Designing a minibinder for an aminoglycoside phosphotransferase domain-containing protein

Target, aminoglycoside phosphotransferase domain-containing protein: MSPESASPARLRAVEVSGDESTVEGPLRGYHHETYVVPLPGAAGAAGTARWKCREPRSNLLWFDRRCFVSEEQLLCALQGRITGVPDVFELDGLPPLQRFVEGRTLGSLYGAGRTVPDRFTRQILRLFGETAAVTSPTLPVARRCRAEDRPPDGDTDGFMERLVCFTEQRVYAENLPRFGSLFAALGLDDDAFKRLRKHVAGLRERPFCLLHADLHRENLVVDADRRLWTIDWELAMVGDPLYDLATHLHLMRYPSPQRLRVVEAWRRTVEAARPGGSYGWRQDLERIVGYKRAQSVFTDVIREAISLGRQARSPGPGVRLAAARLHGILADAAPPLGLESVPDAAAIGAALVRWGRAHADEGPPPDTA

Starting binder: MKEIIDFVKELYEKYKEGKITYEEAKEIFKKKFGPEYILYFNIIFEMLKQGYSPEKVLETMEKLVR

A model of the two together, with the target as the first chain:
């Protein structure tokens, strides 16, 4: 029997449900083991409410700065303020439960690069307007850092600098022992962060608000009534509203005509909810998108290497596909990182194999859901 | 729903008086309503233990099963 069948998260889900046979999971998740437990309704009723019970995975690499101590506490505070946020049940003595949203992810309906129907983009824009109205003084939810360690409201340069520092220190520098040869083979070094800082310097000030910070097609669930639910608020933060748009655009990969309409509708929506929230967007948006492209290089080198696992020990289809993906990411990020040349996919594949022979047996892939 | 809450309240009173253990209360509930309802027991019992009124328990459980 696999040790994973006795995980703390599964044991807690079985304890909550009282019946091991009704526990579903684990669901996919890099940061958590997630199990779904039913709460049956009236006899003969259609639909059983399902609830998520989660356990943080230990020994994880975190690729993004986390702001809030508890996603469930954040979600609780957002009830009645943000449309389409999952219900939460918290009671001391029981594990926190988050309502499992029934439906299909937007990504399963409309994959990356495809046009998203207006009915759903309108709901996404409504979300941006609602989060724009949520400010730090109105959000009494515990944060991981002390107040004096946070950028002051409106300090977009300070906000961006903390993101760059996290990527530089926690993603790049802390991972040099295991992944430094890969970074070097891709032309990535300490000077890349100096160039990145120049690329994002001098941002206009915008009033800060709540950000989802991870708003991609798999975090948007379409229910049976065609209502859109927004899940996975674990990377939420308070900061520059333009960063949330830039992140959303980077992740959604809208076709170009739709991207333009989303940006304009975002500008109108956010400005109405939070005056000044779109100030300077013409000058700043593509610079912040450049940061997201640069960040993706450092995080995805690590993700692809870990995902390959033992496959990285020799050339093969997995290595070739990973190399092609990394080549595209690196090419898109070359300008903000100041890279004059980018190794081709074959060179990246060779670097992955060299890394794999030296390091790939340092653990299994982390994502089992 | 009221039947389930009333039954758990009865078990909680016996538990509080020391007449049964928590695990005995859980097994009695399971025999009455079946193992698929044990999450009801876990939530209701804990709410009663924390001093919530039966009316608040009913409101909560109705929301959770919706």
């Amino acid at each position: 029997m696999s040790p994973e069948s006795a995980s703390p998260a599964r044991l807690r889900a079985v304890e909550v449900s009282g019946d091991e046979s009704t526990v579903e999971g684990p669901l996919r998740g890099y940061h958590h083991e997630t199990y779904v437990v039913p709460l049956p309704g009236a006899a003969g009723a259609a639909g059983t409410a399902r609830w998520k019970c989660r356990e943080p995975r230990s020994n994880l690499l975190w690729f993004d700065r986390r702001c809030f101590v508890s996603e469930e506490q954040l979600l609780c505070a957002l009830q009645g303020r943000i449309t389409g946020v999952p219900d939460v049940f918290e009671l001391d003595g029981l594990p926190p439960l988050q309502r499992f949203v029934e439906g299909r992810t937007l990504g399963s309906l409309y994959g990356a690069g495809r046009t998203v129907p207006d009915r759903f983009t309108r709901q996404i824009l409504r979300l941006f307007g609602e989060t724009a109205a949520v400010t730090s003084p109105t959000l009494p939810v515990a944060r991981r850092c002390r107040a004096e360690d946070r950028p002051p409201d409106g300090d977009t340069d300070g906000f961006m600098e903390r993101l760059v520092c996290f990527t530089e220190q926690r993603v790049y520098a802390e991972n040099l022992p295991r992944f430094g040869s890969l970074f070097a083979a891709l032309g990535l070094d300490d000077d890349a962060f100096k160039r990145l800082r120049k690329h994002v310097a001098g941002l206009r000030e915008r009033p800060f608000c709540l950000l989802h910070a991870d708003l991609h097609r798999e975090n948007l669930v379409v229910d049976a009534d065609r209502r859109l639910w927004t899940i996975d608020w674990e990377l939420a933060m308070v900061g520059d509203p333009l960063y949330d748009l830039a992140t959303h655009l980077h992740l959604m990969r809208y076709p170009s005509p739709q991207r333009l309409r989303v940006v304009e509708a975002w500008r109108r929506t956010v400005e109405a909810a939070r005056p000044g929230g779109s100030y300077g967007w013409r000058q700043d948006l593509e610079r912040i998108v450049g940061y997201k492209r640069a960040q993706s290089v450092f995080t995805d080198v690590i993700r692809e290497a870990i995902s390959l696992g033992r496959q990285a020990r020799s050339p093969g289809p997995g290595v070739r596909l990973a190399a092609a993906r990394l080549h595209g990411i690196l090419a898109d990020a070359a300008p903000p990182l100041g890279l004059e040349s980018v190794p081709d996919a074959a060179a990246i594949g060779a670097a992955l194999v060299r890394w794999g022979r030296a390091h790939a047996d340092e653990g299994p892939p982390p994502d089992t859901a | 729903m009221k039947e389930i809450i009333d039954f758990v309240k009865e078990l909680y009173e016996k538990y509080k008086e020391g007449k049964i253990t928590y695990e005995e209360a859980k097994e009695i509930f399971k025999k009455k309503f079946g193992p698929e309802y044990i999450l009801y027991f876990n939530i209701i019992f804990e709410m009663l233990k924390q001093g919530y009124s039966p009316e608040k328990v009913l409101e909560t459980m109705e929301k959770l099963v919706r």

All structures and binding changes here are computed predictions, not laboratory observations.

Round 1. Binder N42, in helix 3, hydrogen-bonds to the backbone of target E15 and V16. Is it correct to say that N42->V outperforms the starting baseline? Result: Correct; predicted binding improves, and this becomes the baseline. V42 trades those bonds for packing against target L94, while binder P35, I38 and M61 gain contacts with target D19, S17 and L39, respectively. A small nonpolar residue may let the helix settle more snugly.

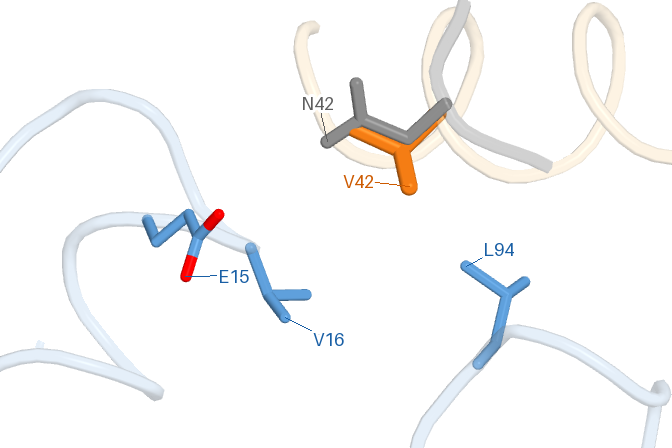
N42->V, with the old side chain gray, the new one orange, and target E15, V16 and L94 blue. In every panel, a dashed line is a polar contact in that particular model; only those that persist from model to model count as bonds in the text.

Round 2. Binder Y40 touches target L39 and P40, hydrogen-bonding to the latter's backbone. Binder L64, in helix 4, nestles against target L39, W51 and F89. Suppose Y40->F + L64->V is introduced: what happens to binding? Result: It probably weakens greatly, so the baseline stays. No reliable bound arrangement emerges. Removing the hydroxyl, shortening the leucine or both could be responsible.

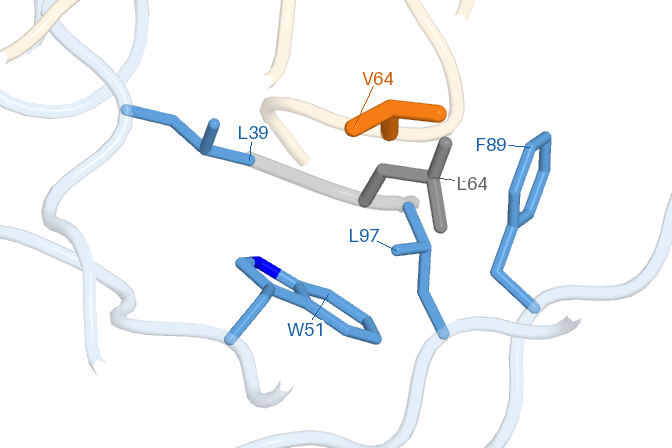
L64->V beside target L39, W51, F89 and L97.

Round 3. Binder E46, in helix 3, lies against target L91 and L94, while K63, in helix 4, has no lasting partner. Is binding better after E46->R + K63->R, or not? Result: Better, by prediction, and both replacements are kept. R46 retains the leucine contacts and hydrogen-bonds to the target G93 backbone. R63 forms a salt bridge with target D87 and a hydrogen bond to the V88 backbone. Binder M47 meets target L91, while binder V42 and Y52 lose their leucine contacts. Arginine's reach and multiple hydrogen-bond donors may help at either position.

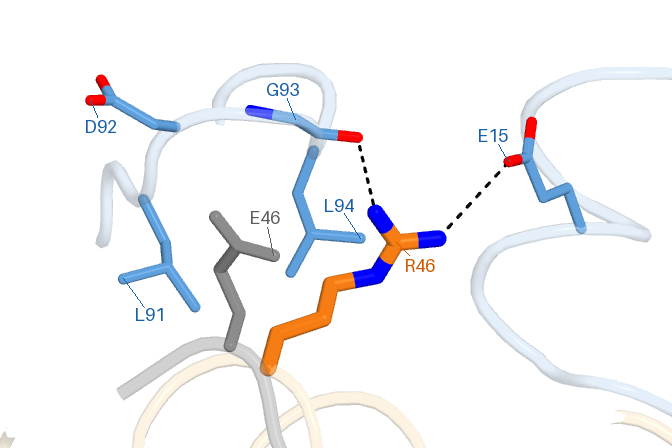
E46->R near target L91, G93 and L94.

Round 4. Binder I43, in helix 3, contacts target F89, and binder V65, in helix 4, contacts target L39. Is I43->V + V65->M worth keeping? Result: No, modelled binding declines sharply. V43 still meets F89, but M65 shifts to target G41 and A42, and binder Q50 loses its packing with target L91. Either replacement might loosen the hydrophobic fit.

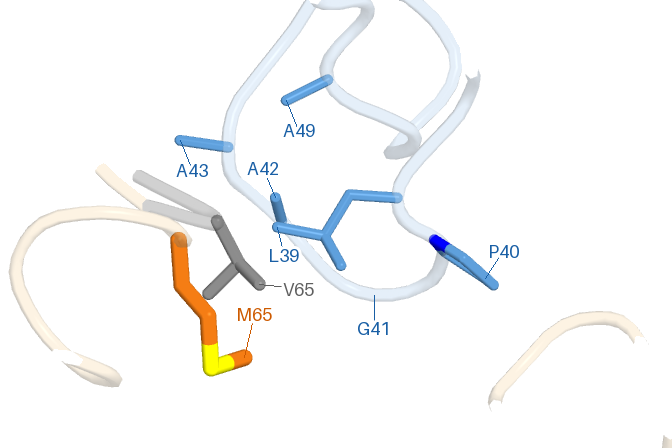
V65->M beside target L39, G41 and A42.

Round 5. In helix 3, binder I38 rests on target S17 and G18, while R46 engages target L91, G93 and L94. How does I38->V + R46->E look? Result: Unremarkable, with predicted binding about the same; the baseline stays. V38 keeps the same partners. E46 lacks the G93 bond but touches both leucines, and binder V42 and Y52 regain their contacts. This hints that R63 matters more than R46 in round 3, though neither is tested alone.

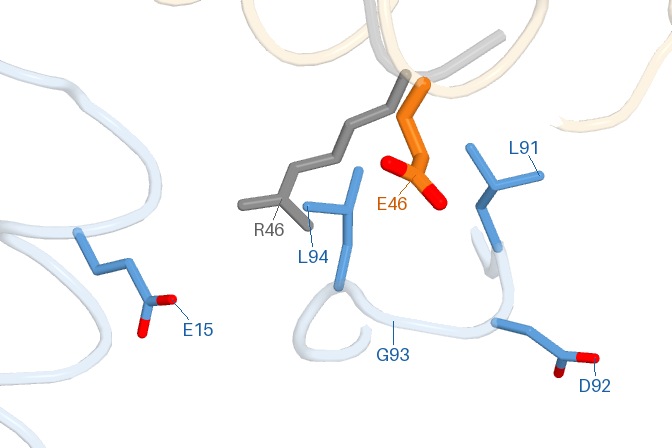
R46->E near target L91, G93 and L94.

Round 6. Along helix 3, binder Y40 bonds to the target P40 backbone, while Q50 touches target L91 and bonds to the D92 backbone. Does Y40->K + Q50->F gain affinity? Result: No, predicted affinity falls steeply, and the pair is dropped. The binder cannot be placed with confidence. Lysine may be unwelcome beside nonpolar target L39, and phenylalanine cannot supply glutamine's side-chain hydrogen bond.

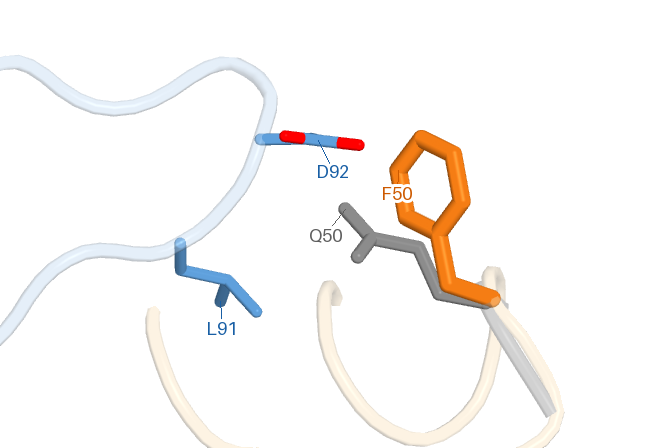
Q50->F overlaid on the earlier pose, with target L91 and D92.

Round 7. Binder Y37, in helix 3, leans on target P40 and hydrogen-bonds to the G41 backbone. Is it correct that Y37->M outperforms the baseline? Result: Incorrect; computed performance is on par, and Y37 stays. M37 preserves the proline contact without the bond, suggesting that nonpolar packing suffices here.

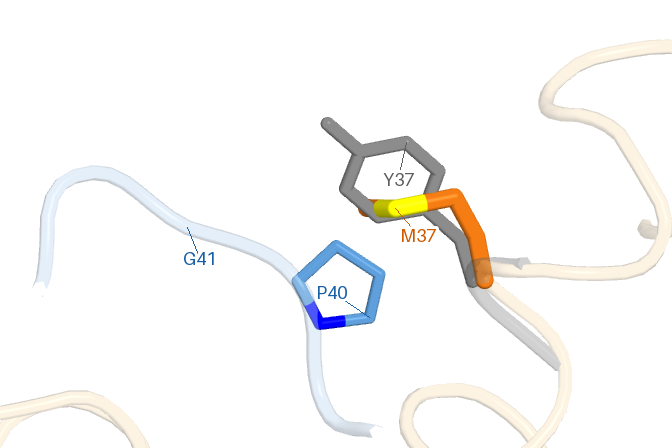
Y37->M beside target P40 and G41.

Round 8. Binder L64 sits among target L39, W51 and F89, its backbone hydrogen-bonding to W51. Suppose L64->E is introduced: what happens? Result: Binding is expected to weaken drastically, so L64 remains. No dependable complex is found, plausibly because burying a negative charge in this hydrophobic patch is costly.

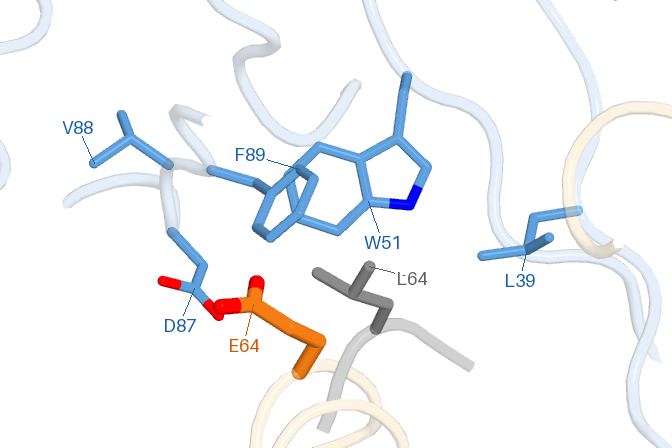
L64->E overlaid on the earlier pose, with target L39, W51, D87 and F89.

Round 9. Binder M1, at the chain's tip, only grazes target A42. Is binding better after M1->Y, or not? Result: It is predicted to be worse, and M1 stays. Y1 makes fuller contact with A42, so the contacts do not explain the decline.

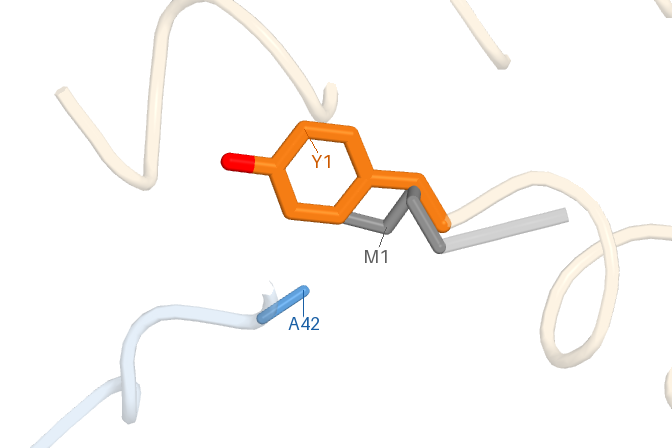
M1->Y next to target A42.

Round 10. Binder K26, in helix 2, brushes target G18, and binder I43 presses against target F89. Is K26->S + I43->M worth adopting? Result: No, computed binding drops a long way. S26 has no stable contact, while M43 still reaches F89. Binder Y52 gains target L91, but binder L64 loses target L39. Methionine may disturb the neighbouring packing, although the loss of lysine could also contribute.

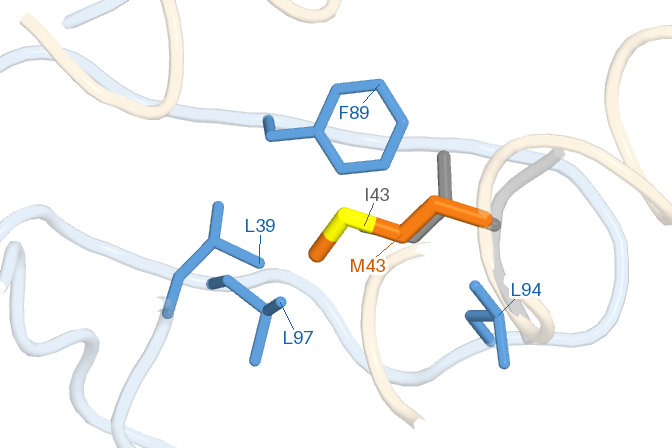
I43->M among target L39, F89, L94 and L97.

Round 11. In helix 3, binder E36 skims target P38 and P40, while Y40 covers target L39 and P40. How does E36->I + Y40->N look? Result: Promising: predicted binding improves, and both join the baseline. I36 packs against target P40, and N40 preserves the target L39 contact and the bond to the P40 backbone. Binder L39, I43 and V65 gain contacts with target V37, L39 and P40, respectively. Added nonpolar surface and a smaller hydrogen-bond donor may together permit a closer fit.

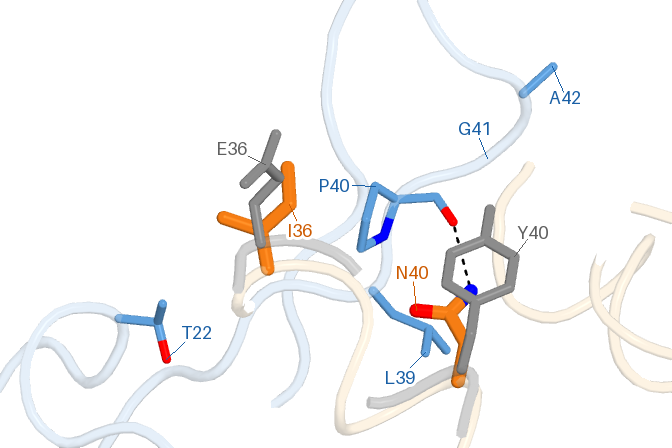
E36->I + Y40->N around target L39, P40 and G41.

Round 12. In helix 3, binder L39 touches target V16, V37 and L39, and binder I43 touches target L39 and F89. Does L39->Q + I43->F gain affinity? Result: No, modelled affinity is greatly reduced, and the baseline holds. The bound position becomes uncertain. Polar glutamine may suit these nonpolar neighbours poorly, or phenylalanine may crowd them.

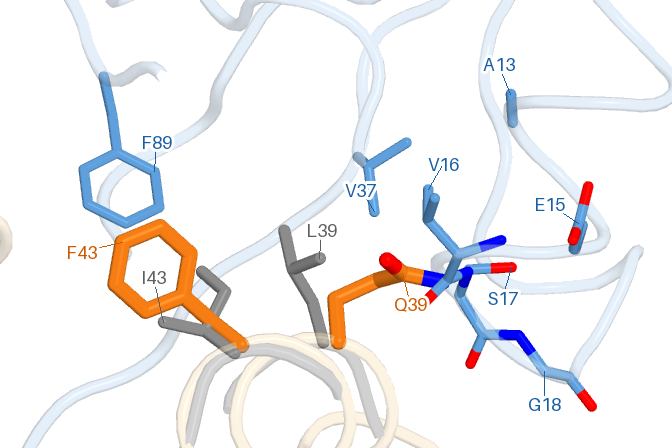
L39->Q + I43->F overlaid on the earlier pose, with target V16, V37 and F89.

Round 13. Binder M1 now lightly touches target P40 and G41, and binder K30, in helix 2, just reaches target G18. Is it correct that M1->Y + K30->H outperforms the baseline? Result: Incorrect; it is predicted to underperform and is dropped. Y1 settles against target G41 and A42, H30 has no steady partner, and binder K26 bonds to the target E15 backbone. Round 9 makes tyrosine a suspect, but the contacts offer no clear cause.

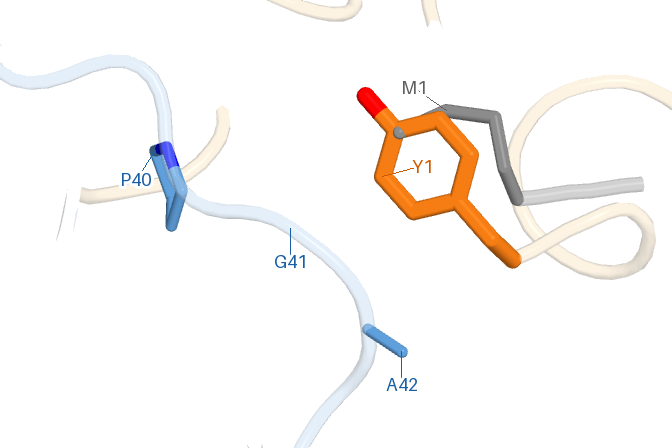
M1->Y near target P40, G41 and A42.

Round 14. Binder L64 still contacts target L39, W51 and F89. Suppose L64->E enters the current baseline: what happens? Result: Predicted binding again weakens severely, and leucine stays. No trustworthy placement emerges, suggesting that the round 11 replacements cannot offset a charge in this patch.

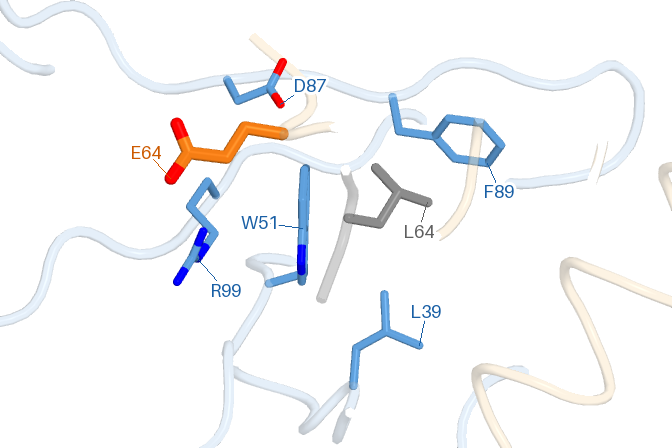
L64->E overlaid on the earlier pose, with target L39, W51, F89 and R99.

The best design, from round 11, carries E36->I + Y40->N + N42->V + E46->R + K63->R and is predicted to bind far better than the start.

Final binder: MKEIIDFVKELYEKYKEGKITYEEAKEIFKKKFGPIYILNFVIIFRMLKQGYSPEKVLETMERLVR

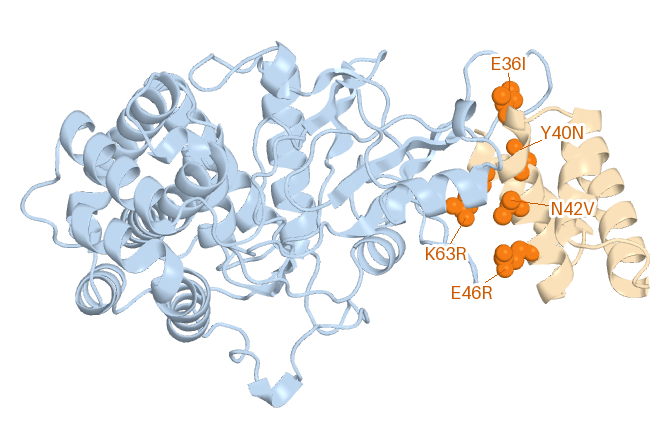
The final complex, with the target pale blue, the binder pale orange and the changed side chains as orange spheres.

What does this target want from a binder? The predictions favor a hydrophobic core on helices 3 and 4, with binder L39, I43 and L64 covering target V16, V37, L39, W51 and F89. They also prefer valine to asparagine at binder position 42, although its direct contact does not persist.

Around that core, they favor nonpolar I36 together with the small, neutral donor N40, both facing target P40. Binder R63 pairs with target D87, and binder Q50 bonds to the target D92 backbone. Binder positions 37, 38 and 46 appear more tolerant, provided packing survives.

The predictions argue most directly against glutamate at binder position 64 and tyrosine at position 1. Resizing binder I43, shortening L64, making L39 polar, or putting phenylalanine or lysine at position 40 also looks risky, though that evidence comes only from paired replacements.